# A helical minibinder against an archaeal NFYB/HAP3 subunit

The target's only tyrosine sits in a short loop at one edge of a largely helical binding site. The target is an NFYB/HAP3 family transcription factor subunit from Archaea, and the binder is a 93-residue minibinder. Nothing was assayed: all structures and effects on binding are model predictions.

Target sequence: MARTIISLSSMEKLLKKYGAPRVSEDAKQALSEALEEVGKKIGEKSLSFANHSGRKTIKAKDIKLAVKEFKE

Starting binder: SSEDDGMKGAEAAALAYILAALVSDDPELKEAREIIGKELRKTLGKKLIELFKNESPEEVIKKLEDILNAIFPPDAVKEIIDDIKAELKANAS

This is the structural model for those sequences.
């Protein structure tokens, strides 16, 4: 299965930060898919904010706004 | 296509921000880290439940606890597990 955006190295850094050096392959795959799903949602909303402002390129402020949309 | 490239660019930038927020100790990223962490744990929980869909609720909960405790601090895991238990109890009614 090809993962086009999250590298194994980035996943290992995240797992080390949160203290999970020996997670099963199924759990690693689920975490990778969850990260990509959250990233896709934030990316879509960020692009929507940029487009609303007449821009094609997202800025950090668009991502920050998109992240706040997950607050309920 | 160009539309796909724009969305992949936006997703890549969002993922970079997510990873920076989650692995950084920068206090300016604290709020983002908390929001993203909560959404990530919620999304991961759903995917892990699907992996164990043919098991009893008790086995699912135990496996979720084992996996989530290997990834997240115990109080964050307890929050997720308590939500799942409440959903299972409500569905048993």
């Amino acid at each position: 299965m090809a993962r086009t955006i999250i590298s194994l190295s980035s996943m290992e850094k995240l797992l080390k930060k949160y203290g999970a050096p020996r997670v099963s392959e199924d759990a690693k795959q689920a975490l990778s898919e969850a990260l990509e799903e959250v990233g896709k949602k934030i990316g879509e909303k960020s692009l929507s904010f940029a487009n609303h402002s007449g821009r094609k390129t997202i800025k950090a402020k668009d991502i920050k706004l998109a992240v706040k949309e997950f607050k309920e | 296509s160009s539309e796909d490239d724009g969305m992949k660019g936006a997703e890549a930038a969002a993922l970079a921000y997510i990873l920076a927020a989650l692995v950084s100790d920068d206090p300016e990223l604290k709020e983002a880290r908390e929001i993203i962490g909560k959404e990530l744990r919620k999304t991961l929980g759903k995917k892990l439940i699907e992996l164990f869909k043919n098991e009893s609720p008790e086995e699912v909960i135990k496996k979720l606890e084992d996996i989530l405790n290997a990834i997240f601090p115990p109080d964050a895991v307890k929050e997720i597990i308590d939500d799942i238990k409440a959903e299972l109890k409500a569905n048993a009614s």

Binder helices 1 and 2 lay against the target's long central helix, while helix 3 reached toward the tyrosine, target Tyr18. Each step made two swaps in the binder and was compared with the baseline, the best design up to then. Because swaps came in pairs, explanations of their separate effects are inferences.

## Helix 2 and its hydrophobic neighbours

Step 1 made E39F and L48M in helix 2, and predicted binding was reduced. Phe39 kept the glutamate's contacts with target Val38 and Phe70 and reached Lys41 and Glu72 as well, while Met48 still touched target Ala30. However, binder Ile35 lost target Phe70 and Lys71, and binder Glu31 lost its salt bridge to that lysine. The ring may have crowded its neighbours away.

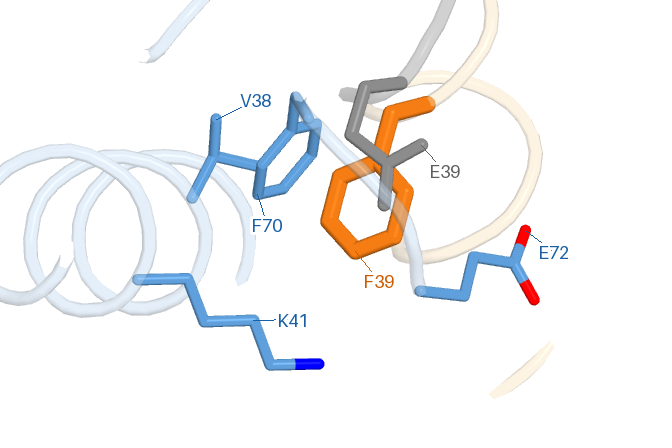
E39F beside target Val38, Lys41, Phe70 and Glu72, with the old side chain gray, the new one orange and target residues blue. Here and below, any dashes link polar atoms that lie close in one sampled model; the text goes by what most predictions agree on, which may be fewer bonds.

In step 2, L22I and I35V gave a design that ranked lower. At position 22 in helix 1, leucine had rested on target Tyr18, whereas isoleucine only grazed target Leu35. Val35 kept isoleucine's partners, target Val67, Phe70 and Lys71, though with less surface to bury. A new salt bridge from binder Lys47 to target Glu33 did not compensate.

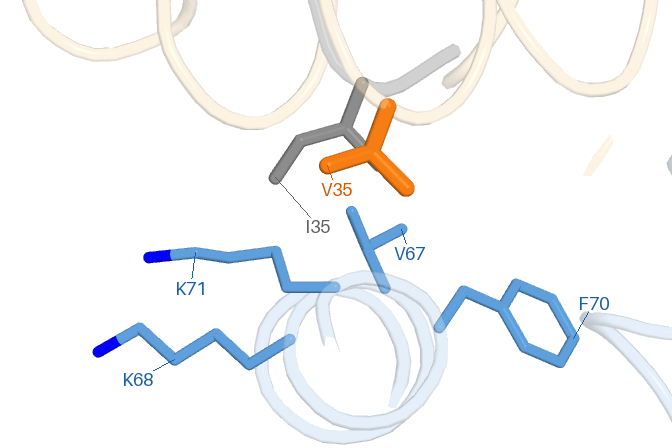
I35V with target Val67, Phe70 and Lys71.

Step 3 paired L15A with I71L, and the predicted effect was negative. Binder Leu15 in helix 1 had spanned target Ile5, Leu35 and Gly39, but alanine reached only Ile6. In helix 3, Leu71 turned a glancing contact with target Leu15 into a firmer one. The space left by the alanine probably outweighed that gain.

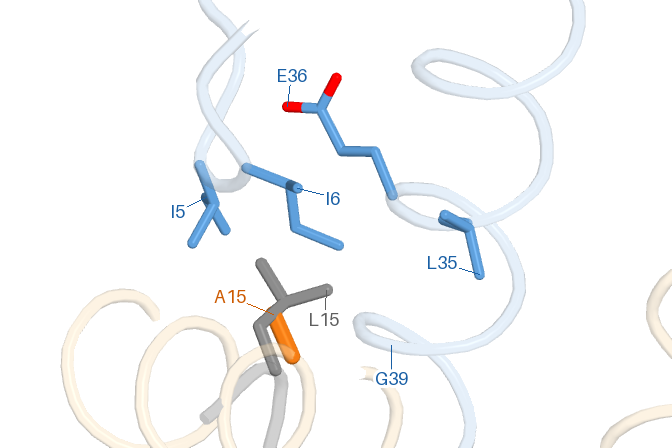
L15A with target Ile5, Ile6, Leu35 and Gly39.

## Beside target Tyr18

Step 4 introduced L22W and I67W, and the design ranked far lower. Binder Leu22 had touched target Tyr18, and Ile67 in helix 3 had touched target Ala27. With tryptophan at both positions, no reliable complex emerged. One or both rings may have been too large for the space.

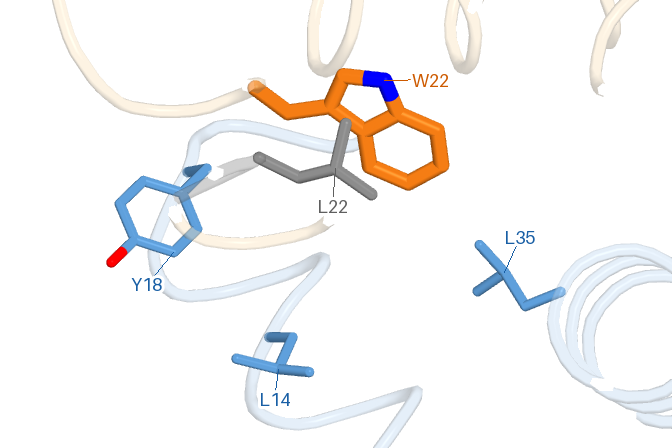
L22W near target Leu14, Tyr18 and Leu35.

With L22Y and R33I in step 5, predicted binding was greatly reduced. The binder's placement was again uncertain. Its Arg33 in helix 2 had made no lasting target contact, so suspicion falls on the ring at position 22, although a role for the arginine in the binder's own fold cannot be excluded.

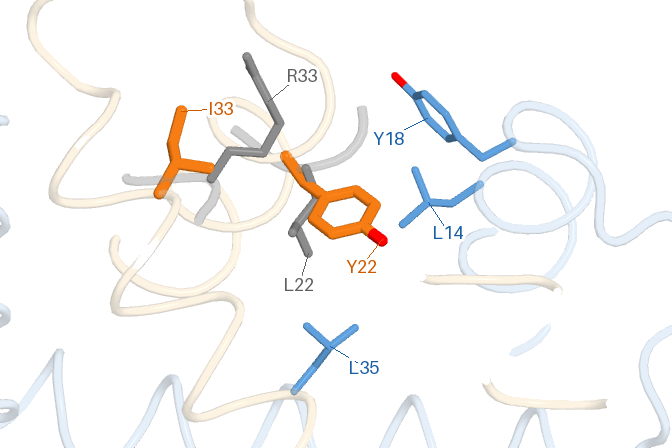
L22Y and R33I, with target Leu14, Tyr18 and Leu35.

## Along the target's central helix

Step 6 tried E11P and L51V, with a negative predicted effect. Binder Glu11 in helix 1 had lain against target Lys40, and proline lost that contact. Val51 in helix 2 still met target Asp26. The binder shifted, separating its Ala13, Ala14 and Tyr17 from target Ile58, Gly39 and Lys64, respectively. Proline lacks a backbone NH for helical hydrogen bonding and may have distorted helix 1.

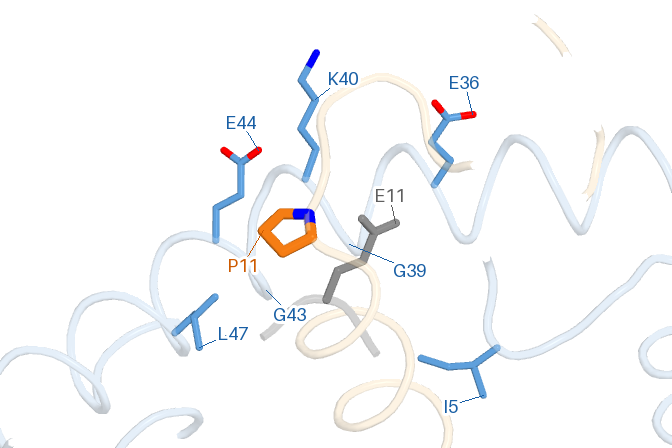
E11P near target Glu36, Lys40 and Glu44.

Step 7 combined E11R with E39L, and predicted binding was improved. Arg11 kept the contact with target Lys40 and added a salt bridge to target Glu36. Leu39 met target Val38 and Phe70 as the glutamate had, but nonpolar partners plausibly suit a leucine better than a charge. Binder Lys38 also paired with target Glu72, and binder Leu40 reached target Val38. Both swaps entered the baseline.

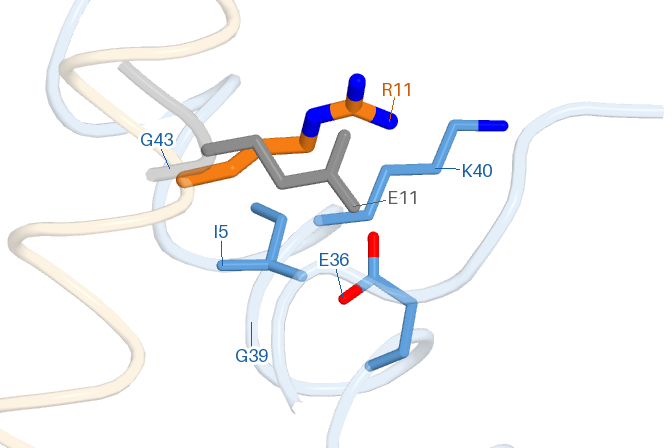
E11R with target Glu36 and Lys40.

After L44Q and I71A in step 8, the design ranked far lower. Binder Leu44 in helix 2 had covered target Ala30, Leu31 and Ala34, and binder Ile71 had touched target Leu15. No dependable binding arrangement remained, perhaps because one swap put a polar amide on a nonpolar patch and the other removed hydrophobic bulk.

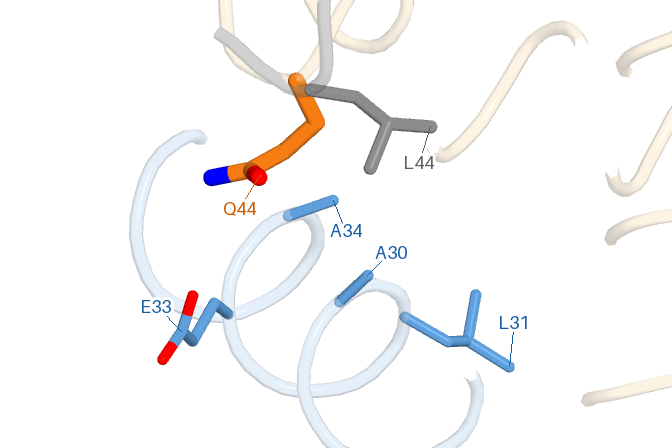
L44Q facing target Ala30, Leu31 and Ala34.

The swaps in step 9 were L15D and L40Q, and the predicted effect was strongly negative. Binder Leu15 had contacted target Ile5, Ile6, Leu35 and Gly39, and Leu40 in helix 2 had contacted target Ala34, Leu35 and Val38. The complex could no longer be modelled with confidence. Burying a carboxylate or an amide there would likely cost hydration, with no polar side chain to repay it.

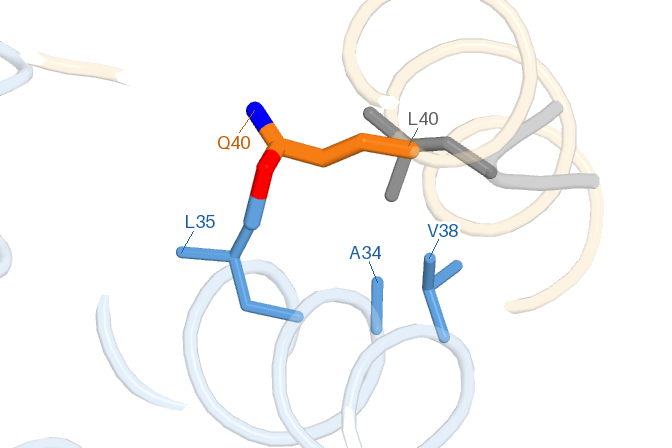
L40Q facing target Ala34, Leu35 and Val38.

Step 10 made I36N and T43L in helix 2, and predicted binding was sharply reduced. Binder Ile36 had rested on target Val67, and binder Thr43 on target Ala34 and Glu37. The new binder found no clear position. Asparagine is a poor partner for valine, and leucine may not fit the threonine's space.

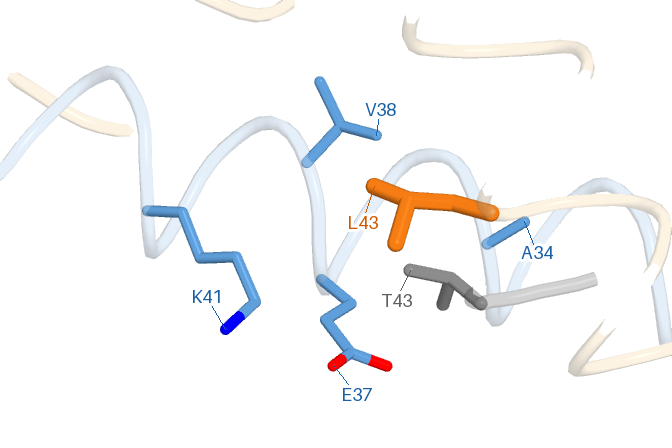
T43L near target Ala34, Glu37 and Val38.

Step 11, L40I with I67V, left predicted binding essentially unchanged. Ile40 held target Leu35 and Val38 but lost Ala34, while Val67 held target Ala27 but lost Val23. The backbone of binder Leu22 gained a hydrogen bond to target Tyr18, and binder Lys38 lost its salt bridge. These modest aliphatic swaps seemed tolerated, but the baseline stayed as it was.

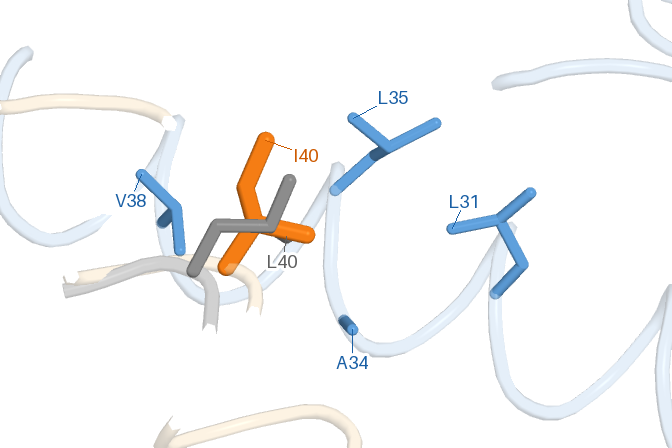
L40I with target Leu31, Ala34, Leu35 and Val38.

## The target's first helix and the flanking contacts

Step 12 brought in V23I and R41A, and the design ranked higher. At the end of binder helix 1, Val23 had no persistent contact in the baseline. Ile23 lay against target Leu14 and made a backbone hydrogen bond to target Lys17, so the extra carbon may have helped seat this end of the helix. Position 41 in helix 2 showed no stable target contact before or after. Although binder Lys38 lost target Glu72, both swaps were carried forward.

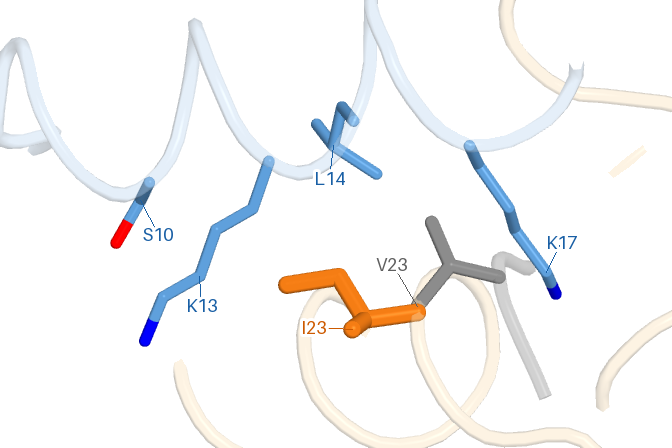
V23I with target Leu14 and Lys17, the old binder overlaid on the new pose.

For step 13, E31R and A70N, the predicted effect was strongly negative. Binder Glu31 in helix 2 had formed a salt bridge with target Lys71, which arginine, being positive too, could not replace. Binder Ala70 in helix 3 had nestled against target Leu15 and Ala20, with a backbone-to-backbone hydrogen bond to Tyr18. Asparagine merely brushed that tyrosine. The binder moved, and its Asp25 lost a salt bridge to target Lys17.

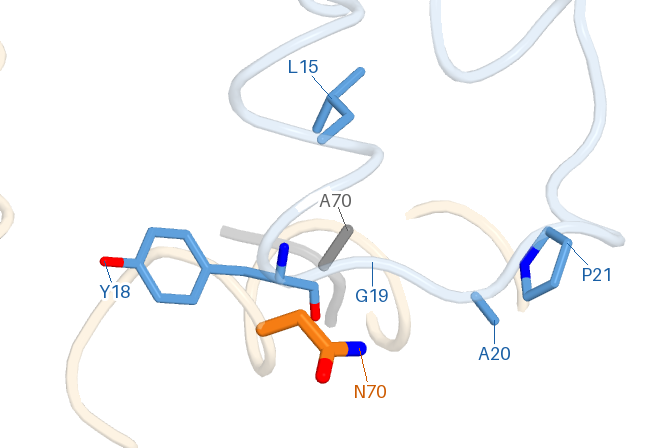
A70N near target Leu15, Tyr18 and Ala20.

A14D and L39I followed in step 14, and predicted binding was greatly reduced. Binder Ala14 in helix 1 had sat against target Gly39 and Ile42, whereas aspartate made no steady contact. Ile39 retained target Val38 and Phe70. The binder changed position, with its Met7 and Ala10 losing contacts on the central helix. A charge in the alanine's tight, nonpolar spot is the likelier cause.

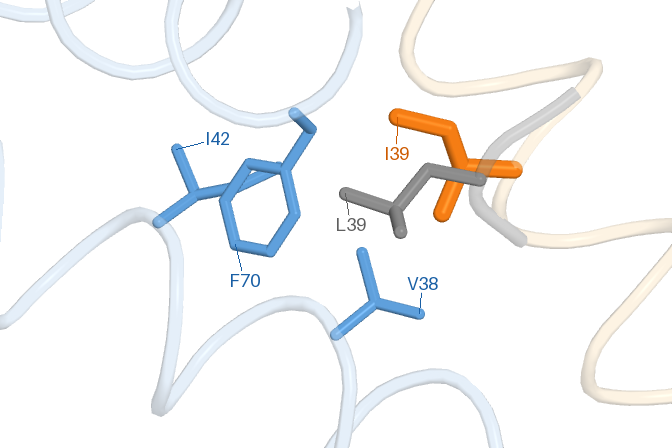
L39I with target Val38, Ile42 and Phe70.

Step 15 tested E31L and I71V, and the result ranked lower. Leu31 gave up the salt bridge to target Lys71 for a faint contact with Lys68. Binder Ile71 had by now settled on target Leu14 and Leu31, and the shorter valine only skimmed target Leu15 and Tyr18. Binder Leu22 and Asp25 also lost target Leu14 and Lys17, respectively, suggesting a looser fit at this edge.

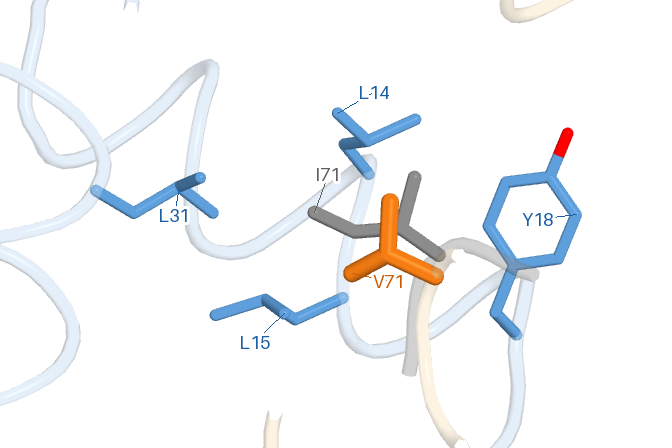
I71V near target Leu14, Leu15, Tyr18 and Leu31.

## The rim and the central helix

With K47W and F72W, step 16 ranked far lower. Trp47 in helix 2 kept the lysine's contacts with target Glu33 and Ala34, but the salt bridge to Glu37 became a hydrogen bond. In the loop after helix 3, Phe72 had lightly touched target Tyr18, and tryptophan had no regular partner. The lost charge pair may have mattered, but the contacts do not explain so large a drop.

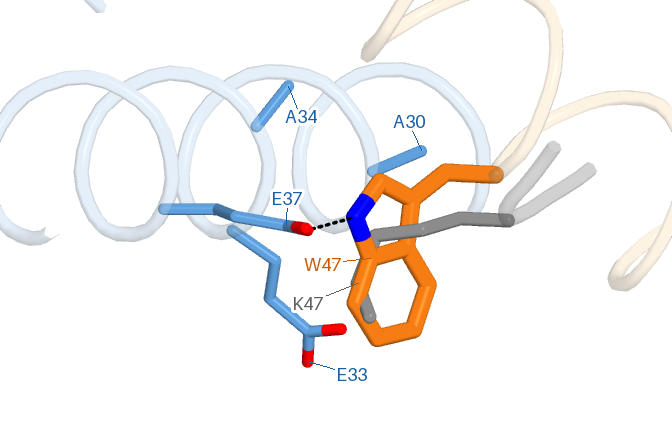
K47W with target Glu33, Ala34 and Glu37.

In step 17, E31N and A70L had a negative predicted effect. Neutral Asn31 did not maintain the link to target Lys71. Leu70 lost alanine's contacts with target Leu15, Tyr18 and Ala20 and only grazed Leu14. Binder Leu22 and Asp25 lost the same partners as in step 15. Like asparagine, leucine may have been too big to let the backbones meet.

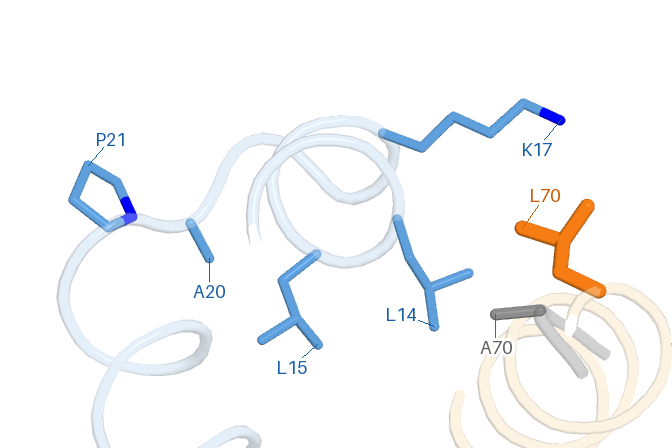
A70L near target Leu14, Leu15 and Ala20.

Step 18 made Y17M and L39Y, and predicted binding was much reduced. Binder Tyr17 in helix 1 had stretched across target Ile63, Lys64 and Val67, while methionine met only Ile58. Tyr39 still touched target Val38 and Phe70, but the binder shifted and its Ala10 lost target Gly43 and Ile58. Losing a broad ring at position 17, crowding at 39, or both could account for this.

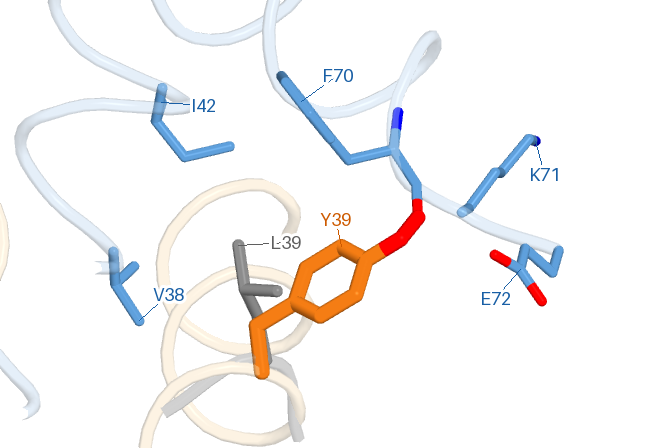
L39Y with target Val38, Ile42 and Phe70.

Step 19 paired A14L with the reversion I23V, and the design ranked far lower. Binder Leu14 kept target Ile42, lost Gly39 and took over Gly43 and Ile58, both of which binder Ala10 lost. Binder Val23 gave up the contacts with target Leu14 and Lys17. The larger side chain at position 14 may have wedged the helices apart.

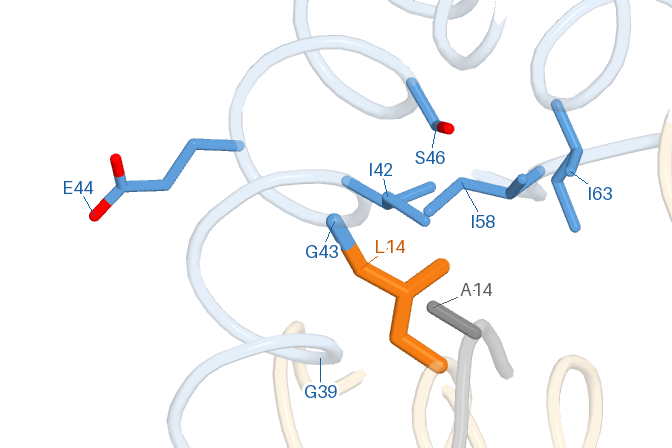
A14L with target Gly39, Ile42, Gly43 and Ile58.

## The complex as a whole

The best design was the step 12 baseline, carrying E11R, V23I, E39L and R41A. It ranked far higher than the start, and its interface was predicted with confidence.

Final binder: SSEDDGMKGARAAALAYILAALISDDPELKEAREIIGKLLAKTLGKKLIELFKNESPEEVIKKLEDILNAIFPPDAVKEIIDDIKAELKANAS

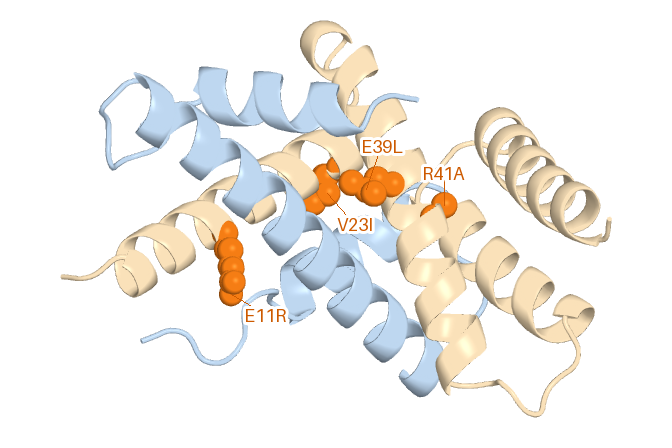
The final complex, with the target pale blue, the binder pale orange and the side chains that differ from the start as orange spheres.

## What the target wants

The predictions favored a continuous nonpolar face along the target's central helix, carried by binder Leu15, Ile18, Leu39, Leu40 and Leu44. Binder Tyr17, Ile35 and Ile36 extended it onto the target's last helix, while Leu22, Ile23 and Ile71 gathered around target Leu14. Alanine was preferred at binder position 14, opposite target Gly39, and at 70, against the Tyr18 loop.

At the rim, the predictions favored complementary charges: binder Glu31 with target Lys71, Asp25 with target Lys17, and Lys47 with target Glu37. Binder Arg11 paired with target Glu36 when introduced and with Glu44 in the final model, despite the like charge of target Lys40 nearby.

With the caveat that no swap was tested alone, the predictions argued against polar groups in the nonpolar face, aromatic rings at binder positions 22 and 39, proline at 11, shorter side chains at 15 and 71, and anything larger than alanine at 14 or 70.